# Nanobody variants against a MarR family regulator

Target, a DNA-binding MarR family transcriptional regulator: MKAASRQVQFDELIHAPIRLRICASLAPLQWAEFAQLRDALEVADSVLSKHLKQLSEAGYVEVERFSKGGRSHVRVALTRNGRKAYIGHVAALRAMTDETT

Starting nanobody (VHH), numbered sequentially along the chain: QVQLQESGGGLVQPGSSLRLSCAASGFTFLFYNMHWVRQAPGKGPEWVSSISGRSGYINYATSVKGRFSISRDNPSKTLYLQMNSLRPEDSAVYYCAANDAFKHDRAPGDYDYRGQGTQVTVSS

Structure prediction before any mutation:
Amino acid sequence: MKAASRQVQFDELIHAPIRLRICASLAPLQWAEFAQLRDALEVADSVLSKHLKQLSEAGYVEVERFSKGGRSHVRVALTRNGRKAYIGHVAALRAMTDETT
Amino acid sequence: QVQLQESGGGLVQPGSSLRLSCAASGFTFLFYNMHWVRQAPGKGPEWVSSISGRSGYINYATSVKGRFSISRDNPSKTLYLQMNSLRPEDSAVYYCAANDAFKHDRAPGDYDYRGQGTQVTVSS
Repeated sequence: MKAASRQVQFDELIHAPIRLRICASLAPLQWAEFAQLRDALEVADSVLSKHLKQLSEAGYVEVERFSKGGRSHVRVALTRNGRKAYIGHVAALRAMTDETT
Repeated sequence: QVQLQESGGGLVQPGSSLRLSCAASGFTFLFYNMHWVRQAPGKGPEWVSSISGRSGYINYATSVKGRFSISRDNPSKTLYLQMNSLRPEDSAVYYCAANDAFKHDRAPGDYDYRGQGTQVTVSS
């Protein structure tokens, strides 16, 4: 069944290059480790943390700590609302690129 | 200027309930994992419970599981600990603590902020 009532809506927060890449990376996953995202995006820890905080404030991601090698690490997931917003944003981009005028 | 202000402690009899509160200010509450840590006289700090920014992950020490309940209210920037079926061994100063949830690679027991604590005394 298609989600015909799904909101097609350009999202200014997600459209930033780094945040779009974060959402795209998270979309196929239940969660990703902070270090995996950082390395894939080729950014510093502080840069990734800044963008994740912005997405978290909008309710689009959540973070969880987990133990690895006796130290506390971070993993990240899109929330239900974050996933909806990302899908709607992608649909809006597709609509924009399909415009005749 | 970060502040963590605990309240709700007191002197109660065994089997009683208490609800602790921690009012937070000076940081973005949603970005921080929150913790309760207690310290009895002559003992080192003991972790009690933790809660993630959106309450998706909640953990308890074995000694309190089933009796204590942690919660948070993000709009009011307040952390809670509901303590039921209190025992004399629960007597301690209870501290609220906070960690930046987005700071990667952190040593165990390393907290960014801690309050001054509230005394809980359980005696017959």

All structures and binding effects were predicted by computation, and none was measured.

## Round 1: F31T

Per the model, F31T in CDR1 probably lowered affinity relative to the starting design, which remained the reference (the best design so far). The change traded an aromatic ring for a small polar side chain. Neither version could be placed reliably on the target, so contacts could not explain the result.

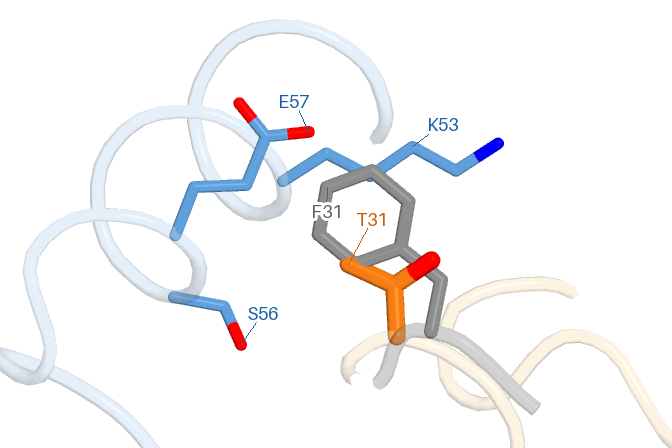
F31T near target K53, S56 and E57, with the old side chain in gray, the new one in orange and target residues in blue. Throughout, dashed lines are the polar contacts of just the one model drawn; the description keeps to bonds found in a majority of the models.

## Round 2: F102W

The prediction for F102W in CDR3 was poorer binding, and the change was dropped. Tryptophan kept the position aromatic while adding bulk, but the binding mode stayed uncertain and the cause of the loss was unclear.

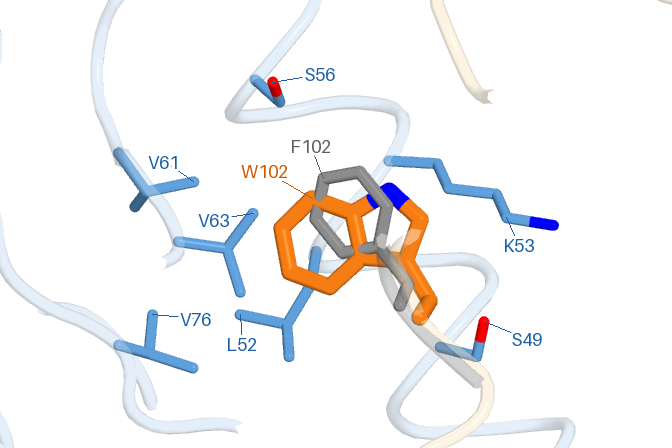
F102W with target S49, L52, K53 and V63.

## Round 3: H104S

Computed against the reference, H104S in CDR3 was negative for binding and was not kept. Serine replaced the imidazole ring with a small hydroxyl group. With no dependable complex for either design, the loss could not be traced to an interaction.

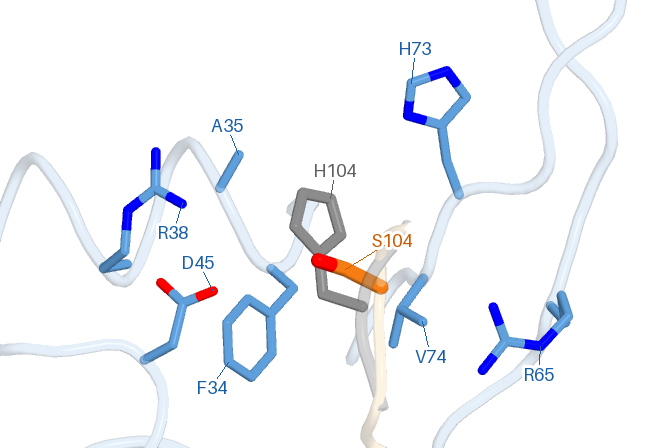
H104S with target F34, R38, D45 and V74.

## Round 4: F102M

According to the model, F102M probably weakened binding, so phenylalanine stayed. Flexible methionine, like the larger tryptophan, was a poorer hydrophobic occupant of this CDR3 position. That suggested a preference for phenylalanine's shape, although the binder's placement remained unresolved.

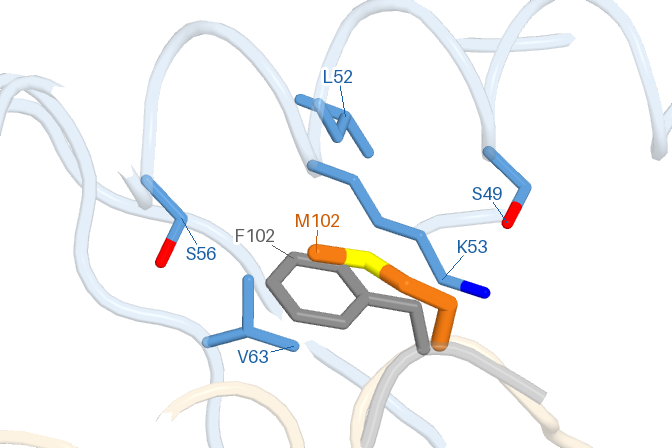
F102M with target L52, K53, S56 and V63.

## Round 5: H104Y

For H104Y, the predicted result was poorer binding, and the reference was unchanged. Tyrosine offered CDR3 a larger ring with a hydroxyl group, but there was again no trustworthy interface to interpret.

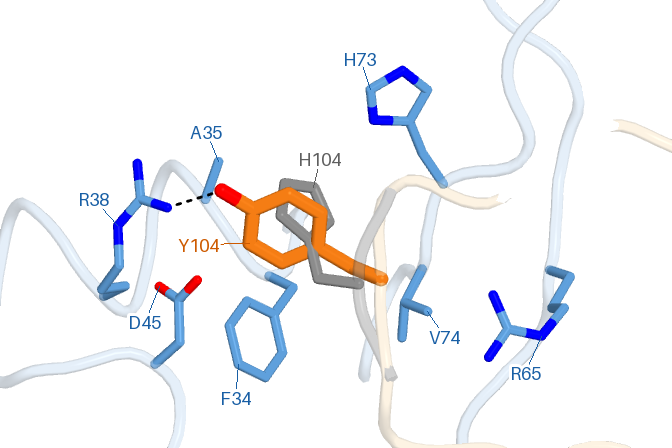
H104Y with target F34, R38, H73 and V74.

## Round 6: N99L

Compared with the reference, N99L in CDR3 was computed to improve binding, and it was carried forward. The previously unsettled binder now took a well-defined position, with its L99 resting against target R65. Leucine can pack along the aliphatic part of an arginine, which may have steadied the loop better than the polar asparagine had.

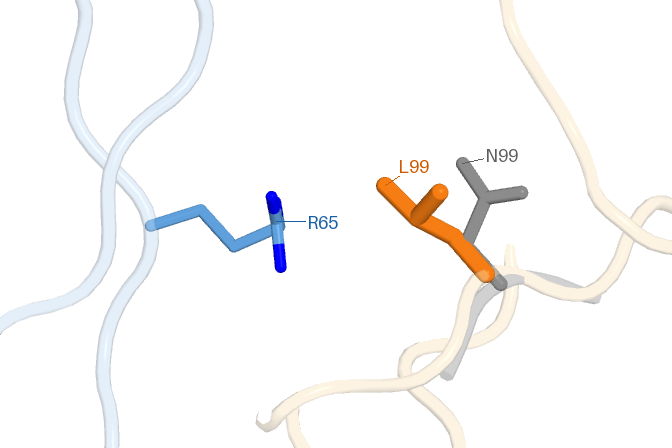
N99L beside target R65.

## Round 7: H104Y

Per the model, H104Y probably lowered affinity sharply when added to the N99L reference, and it was discarded. Binder H104 had lain against target F34, H73 and V74 and hydrogen-bonded to R38. With tyrosine, the complex was no longer reliably defined. In this background, the larger ring may have been unable to reproduce histidine's fit.

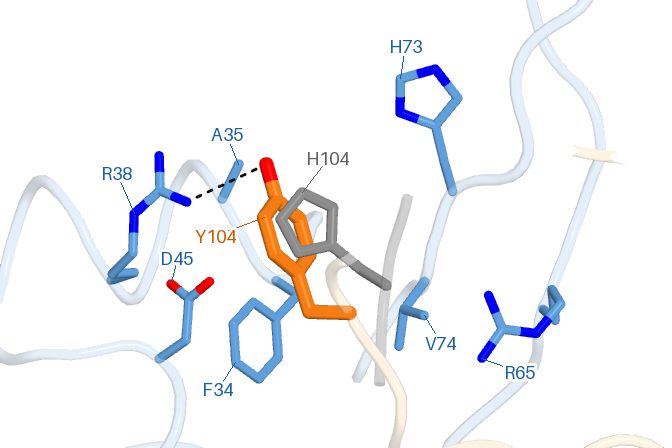
H104Y among target F34, R38, H73 and V74.

## Round 8: R54N

The prediction for R54N in CDR2 was greatly improved binding, and this variant became the reference. Binder R54 had hydrogen-bonded to the backbone of target S56 and leaned on G59 and E62. N54 bonded to the backbones of target S56 and V61 and to the S56 side chain, while its own backbone bonded to E62.

Elsewhere, binder N33 gained hydrogen bonds to the backbone of target V63 and R65, and the binder's S55 backbone engaged target E62. Binder D100 lost its salt bridge to target K53, and binder F102 and H104 lost hydrogen bonds to target S49 and R38, respectively. The short amide plausibly let the binder settle closer along the target strand, outweighing those losses.

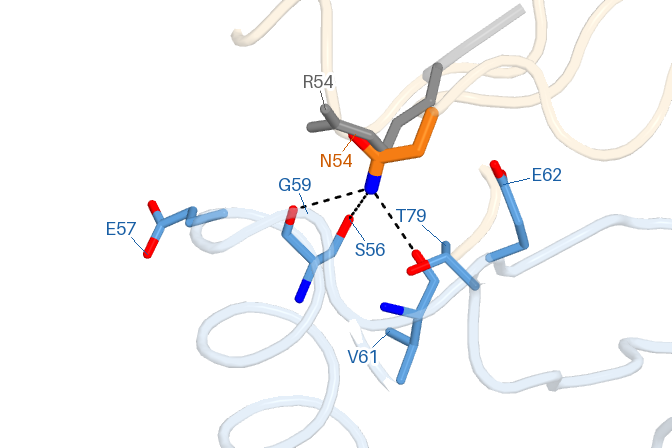
R54N with target S56, G59, V61 and E62.

## Round 9: R106G

Computed against the reference, R106G in CDR3 was positive for binding and joined N99L and R54N. Binder R106 had pressed against target R65, bringing like charges together, whereas G106 only grazed target S72. Binder D112 now formed a salt bridge with target R65, and binder K103 exchanged a backbone hydrogen bond to that arginine for packing. Relief of charge repulsion was a likely reason for the gain.

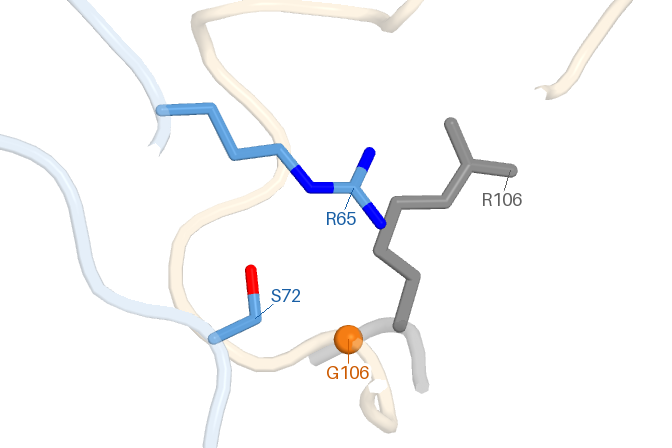
R106G near target R65 and S72.

## Round 10: A107D

The model indicated that A107D in CDR3 probably did not alter affinity, so alanine was retained. Binder A107 had made only glancing contact with target R65 and S72, while D107 hydrogen-bonded to R65 through its backbone. The added carboxylate formed no salt bridge, which may explain why a complementary charge brought no benefit.

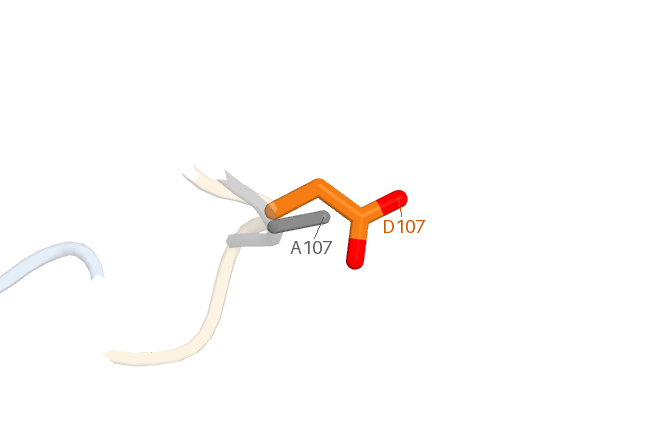
A107D, with no target residue near enough to be drawn.

## Round 11: L99Q

For L99Q, the predicted result was much poorer binding, and leucine stayed. Binder L99 had packed against target R65, but glutamine found no lasting partner. The binder shifted, losing the contact of its P108 with target G70 and the salt bridge from its D112 to target R65. Both amides tried here fared worse than leucine, suggesting that a hydrophobic side chain helped position CDR3.

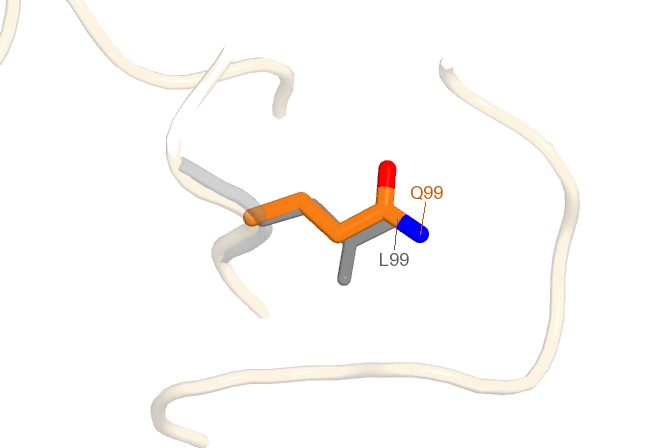
L99Q, with the earlier binder overlaid on the variant's pose and no target residue close enough to draw.

## Round 12: D112Y

Set against the reference, D112Y in CDR3 was computed to be strongly negative for binding and was rejected. Binder D112 had paired with target R65, and with tyrosine the binder had no reliable placement. The missing charge, the added bulk or both could have been responsible.

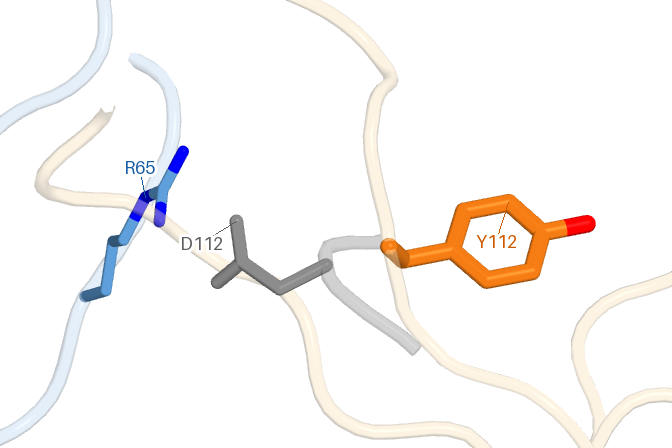
D112Y near target R65, with the variant overlaid on the earlier design's pose.

## Round 13: D112G

Per the model, D112G probably also caused a large drop in affinity, and aspartate was kept. Glycine made no persistent contact in place of the salt bridge to target R65. The binder moved, and its K103 came away from that arginine. Bulk alone therefore could not account for this position's sensitivity; aspartate may have contributed through both charge and loop shape.

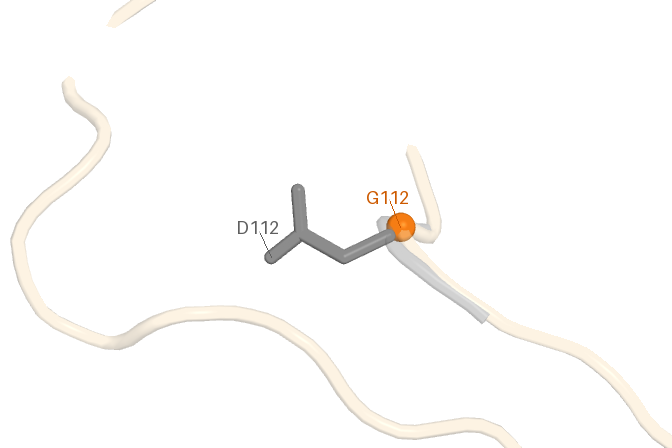
D112G, with the earlier binder superimposed on the variant's pose and no target residue within drawing range.

## Round 14: G56Y

The prediction for G56Y in CDR2 was poorer binding, which left the reference in place. Tyrosine preserved glycine's backbone hydrogen bond to target E62, added packing against E62, A77 and T79, and bonded to the L78 backbone. Binder S52 and G53 also gained contacts with target E62. These additions did not explain the loss, though the loop may have needed a backbone conformation better suited to glycine.

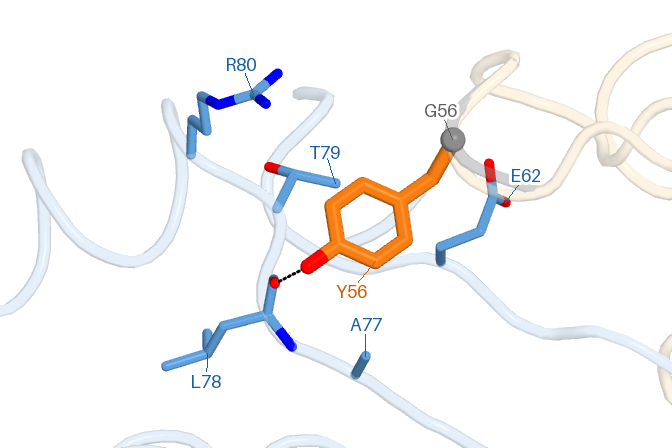
G56Y with target E62, A77, L78 and T79.

## Round 15: N33Q

Computed against the reference, N33Q in CDR1 was about neutral for binding and was not adopted. Binder N33 had hydrogen-bonded to the backbone of target V63 and R65 and packed against E64; the longer glutamine kept only the R65 bond. Binder K103 gained a backbone hydrogen bond to target R65, while binder D112 lost its salt bridge. These effects may have offset one another, and the bridge itself appeared dispensable here.

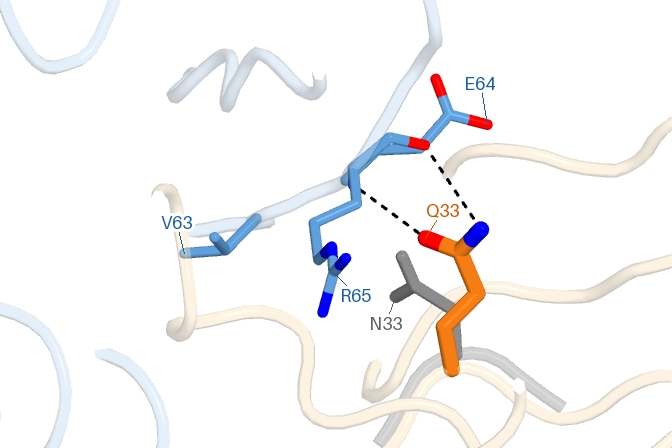
N33Q alongside target V63, E64 and R65.

## Round 16: L30Q

According to the model, L30Q in CDR1 probably reduced affinity substantially, and it was dropped. Binder L30 had rested on S56 and E57 in a target helix. Glutamine replaced that packing with a hydrogen bond to the S56 backbone, and binder S55 lost its backbone bond to target E62. The new polar contact apparently could not make up for leucine's nonpolar fit.

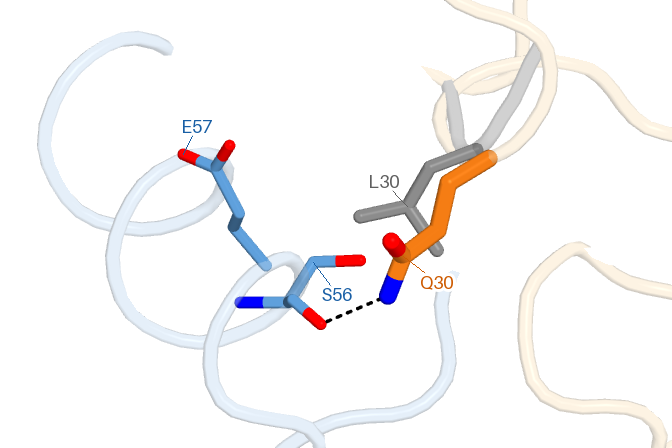
L30Q beside target S56 and E57.

## Round 17: P108D

For P108D in CDR3, predicted binding was essentially unaffected, so proline remained. Binder P108 had contacted target G70 and R71. Aspartate kept those contacts, packed against and hydrogen-bonded to target S67, and formed a backbone-to-backbone bond with G70. Binder K103 also gained a backbone bond to target S72. The cost of desolvating a charge or losing proline's rigidity may have cancelled these gains.

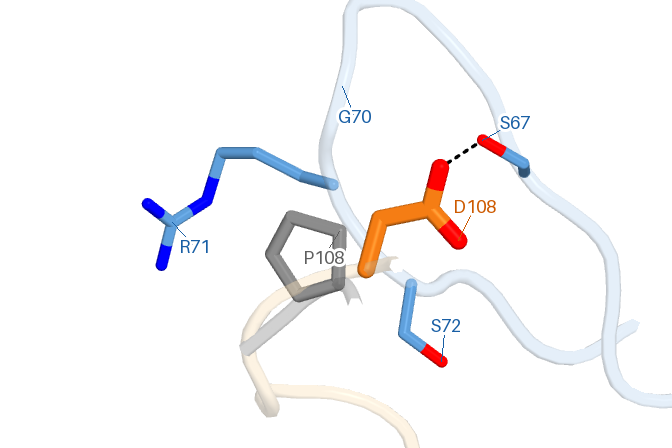
P108D with target S67, G70, R71 and S72.

## Round 18: H104Y

Against the reference that now carried R54N and R106G, H104Y was computed to be flat for binding and was not carried forward. Both rings lay against target F34, D45 and V74, although the variant lost the salt bridge between binder D112 and target R65. Unlike in round 7, histidine had no hydrogen bond to target R38 to give up, which may explain why tyrosine was now tolerated.

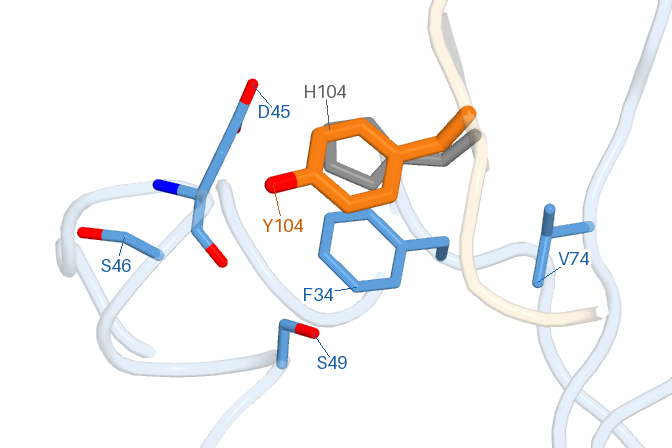
H104Y with target F34, D45 and V74.

## Round 19: N54S

Per the model, N54S in CDR2 probably lowered affinity markedly, and asparagine was retained. Serine kept the backbone hydrogen bond to target E62 but lost asparagine's bonds to the backbone of target S56 and V61. Binder S52 and G53 picked up contacts with target E62 as binder S55 lost its own. Serine was likely too short, and arginine too long, to span that stretch as asparagine did.

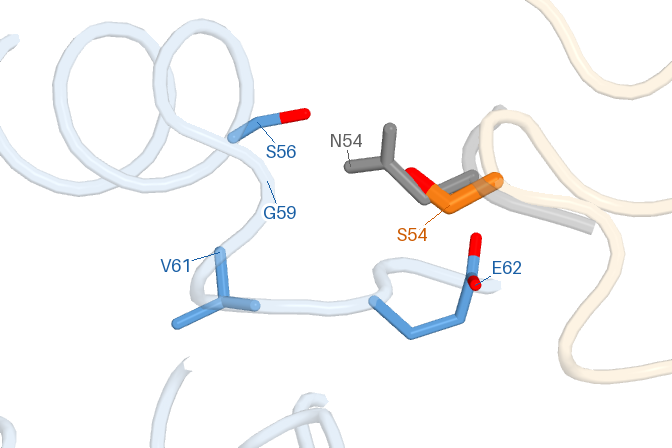
N54S with target S56, V61 and E62.

## Final design and target preferences

The best design was the reference from round 9, carrying R54N, N99L and R106G. It was predicted to bind far better than the starting nanobody, and its interface was modelled with confidence.

Final sequence: QVQLQESGGGLVQPGSSLRLSCAASGFTFLFYNMHWVRQAPGKGPEWVSSISGNSGYINYATSVKGRFSISRDNPSKTLYLQMNSLRPEDSAVYYCAALDAFKHDGAPGDYDYRGQGTQVTVSS

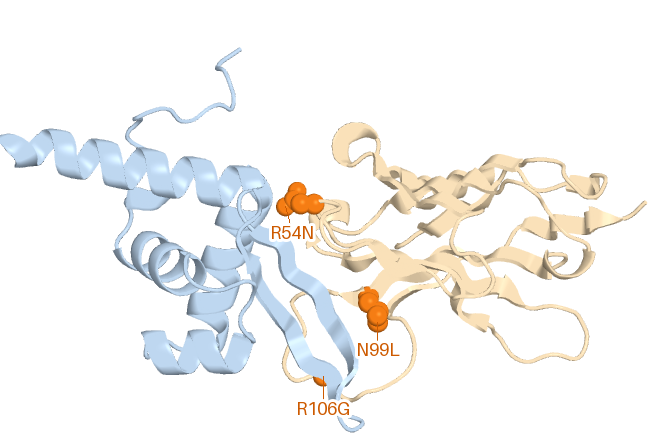
The whole final complex, with the target in pale blue, the binder in pale orange and the side chains changed by R54N, N99L and R106G as orange spheres.

The predictions favored a binder that hydrogen-bonded along the target strand from V61 to R65. Asparagine at binder position 54 was central, clearly outperforming arginine and serine. Binder S52 and the backbone of residues 54 to 56 gathered around target E62, and glycine was preferred to tyrosine at binder position 56. Binder position 33 accepted either amide.

Hydrophobic side chains flanked this polar network. Leucine was favored at binder position 30, against target S56 and E57, and at 99, against target R65. Binder F31 and F102 lay on the target helix around K53, although their replacements were tested only while the binding mode was uncertain. Histidine was the safest choice at binder position 104, where tolerance of tyrosine depended on the background.

Around target R65, the predictions favored aspartate at binder position 112 and glycine over arginine at 106, while extra aspartates at 107 or 108 brought no gain. They argued against crowding target R65 with another arginine, replacing the interface leucines with polar residues, or adding bulk to CDR2 merely to gain contacts.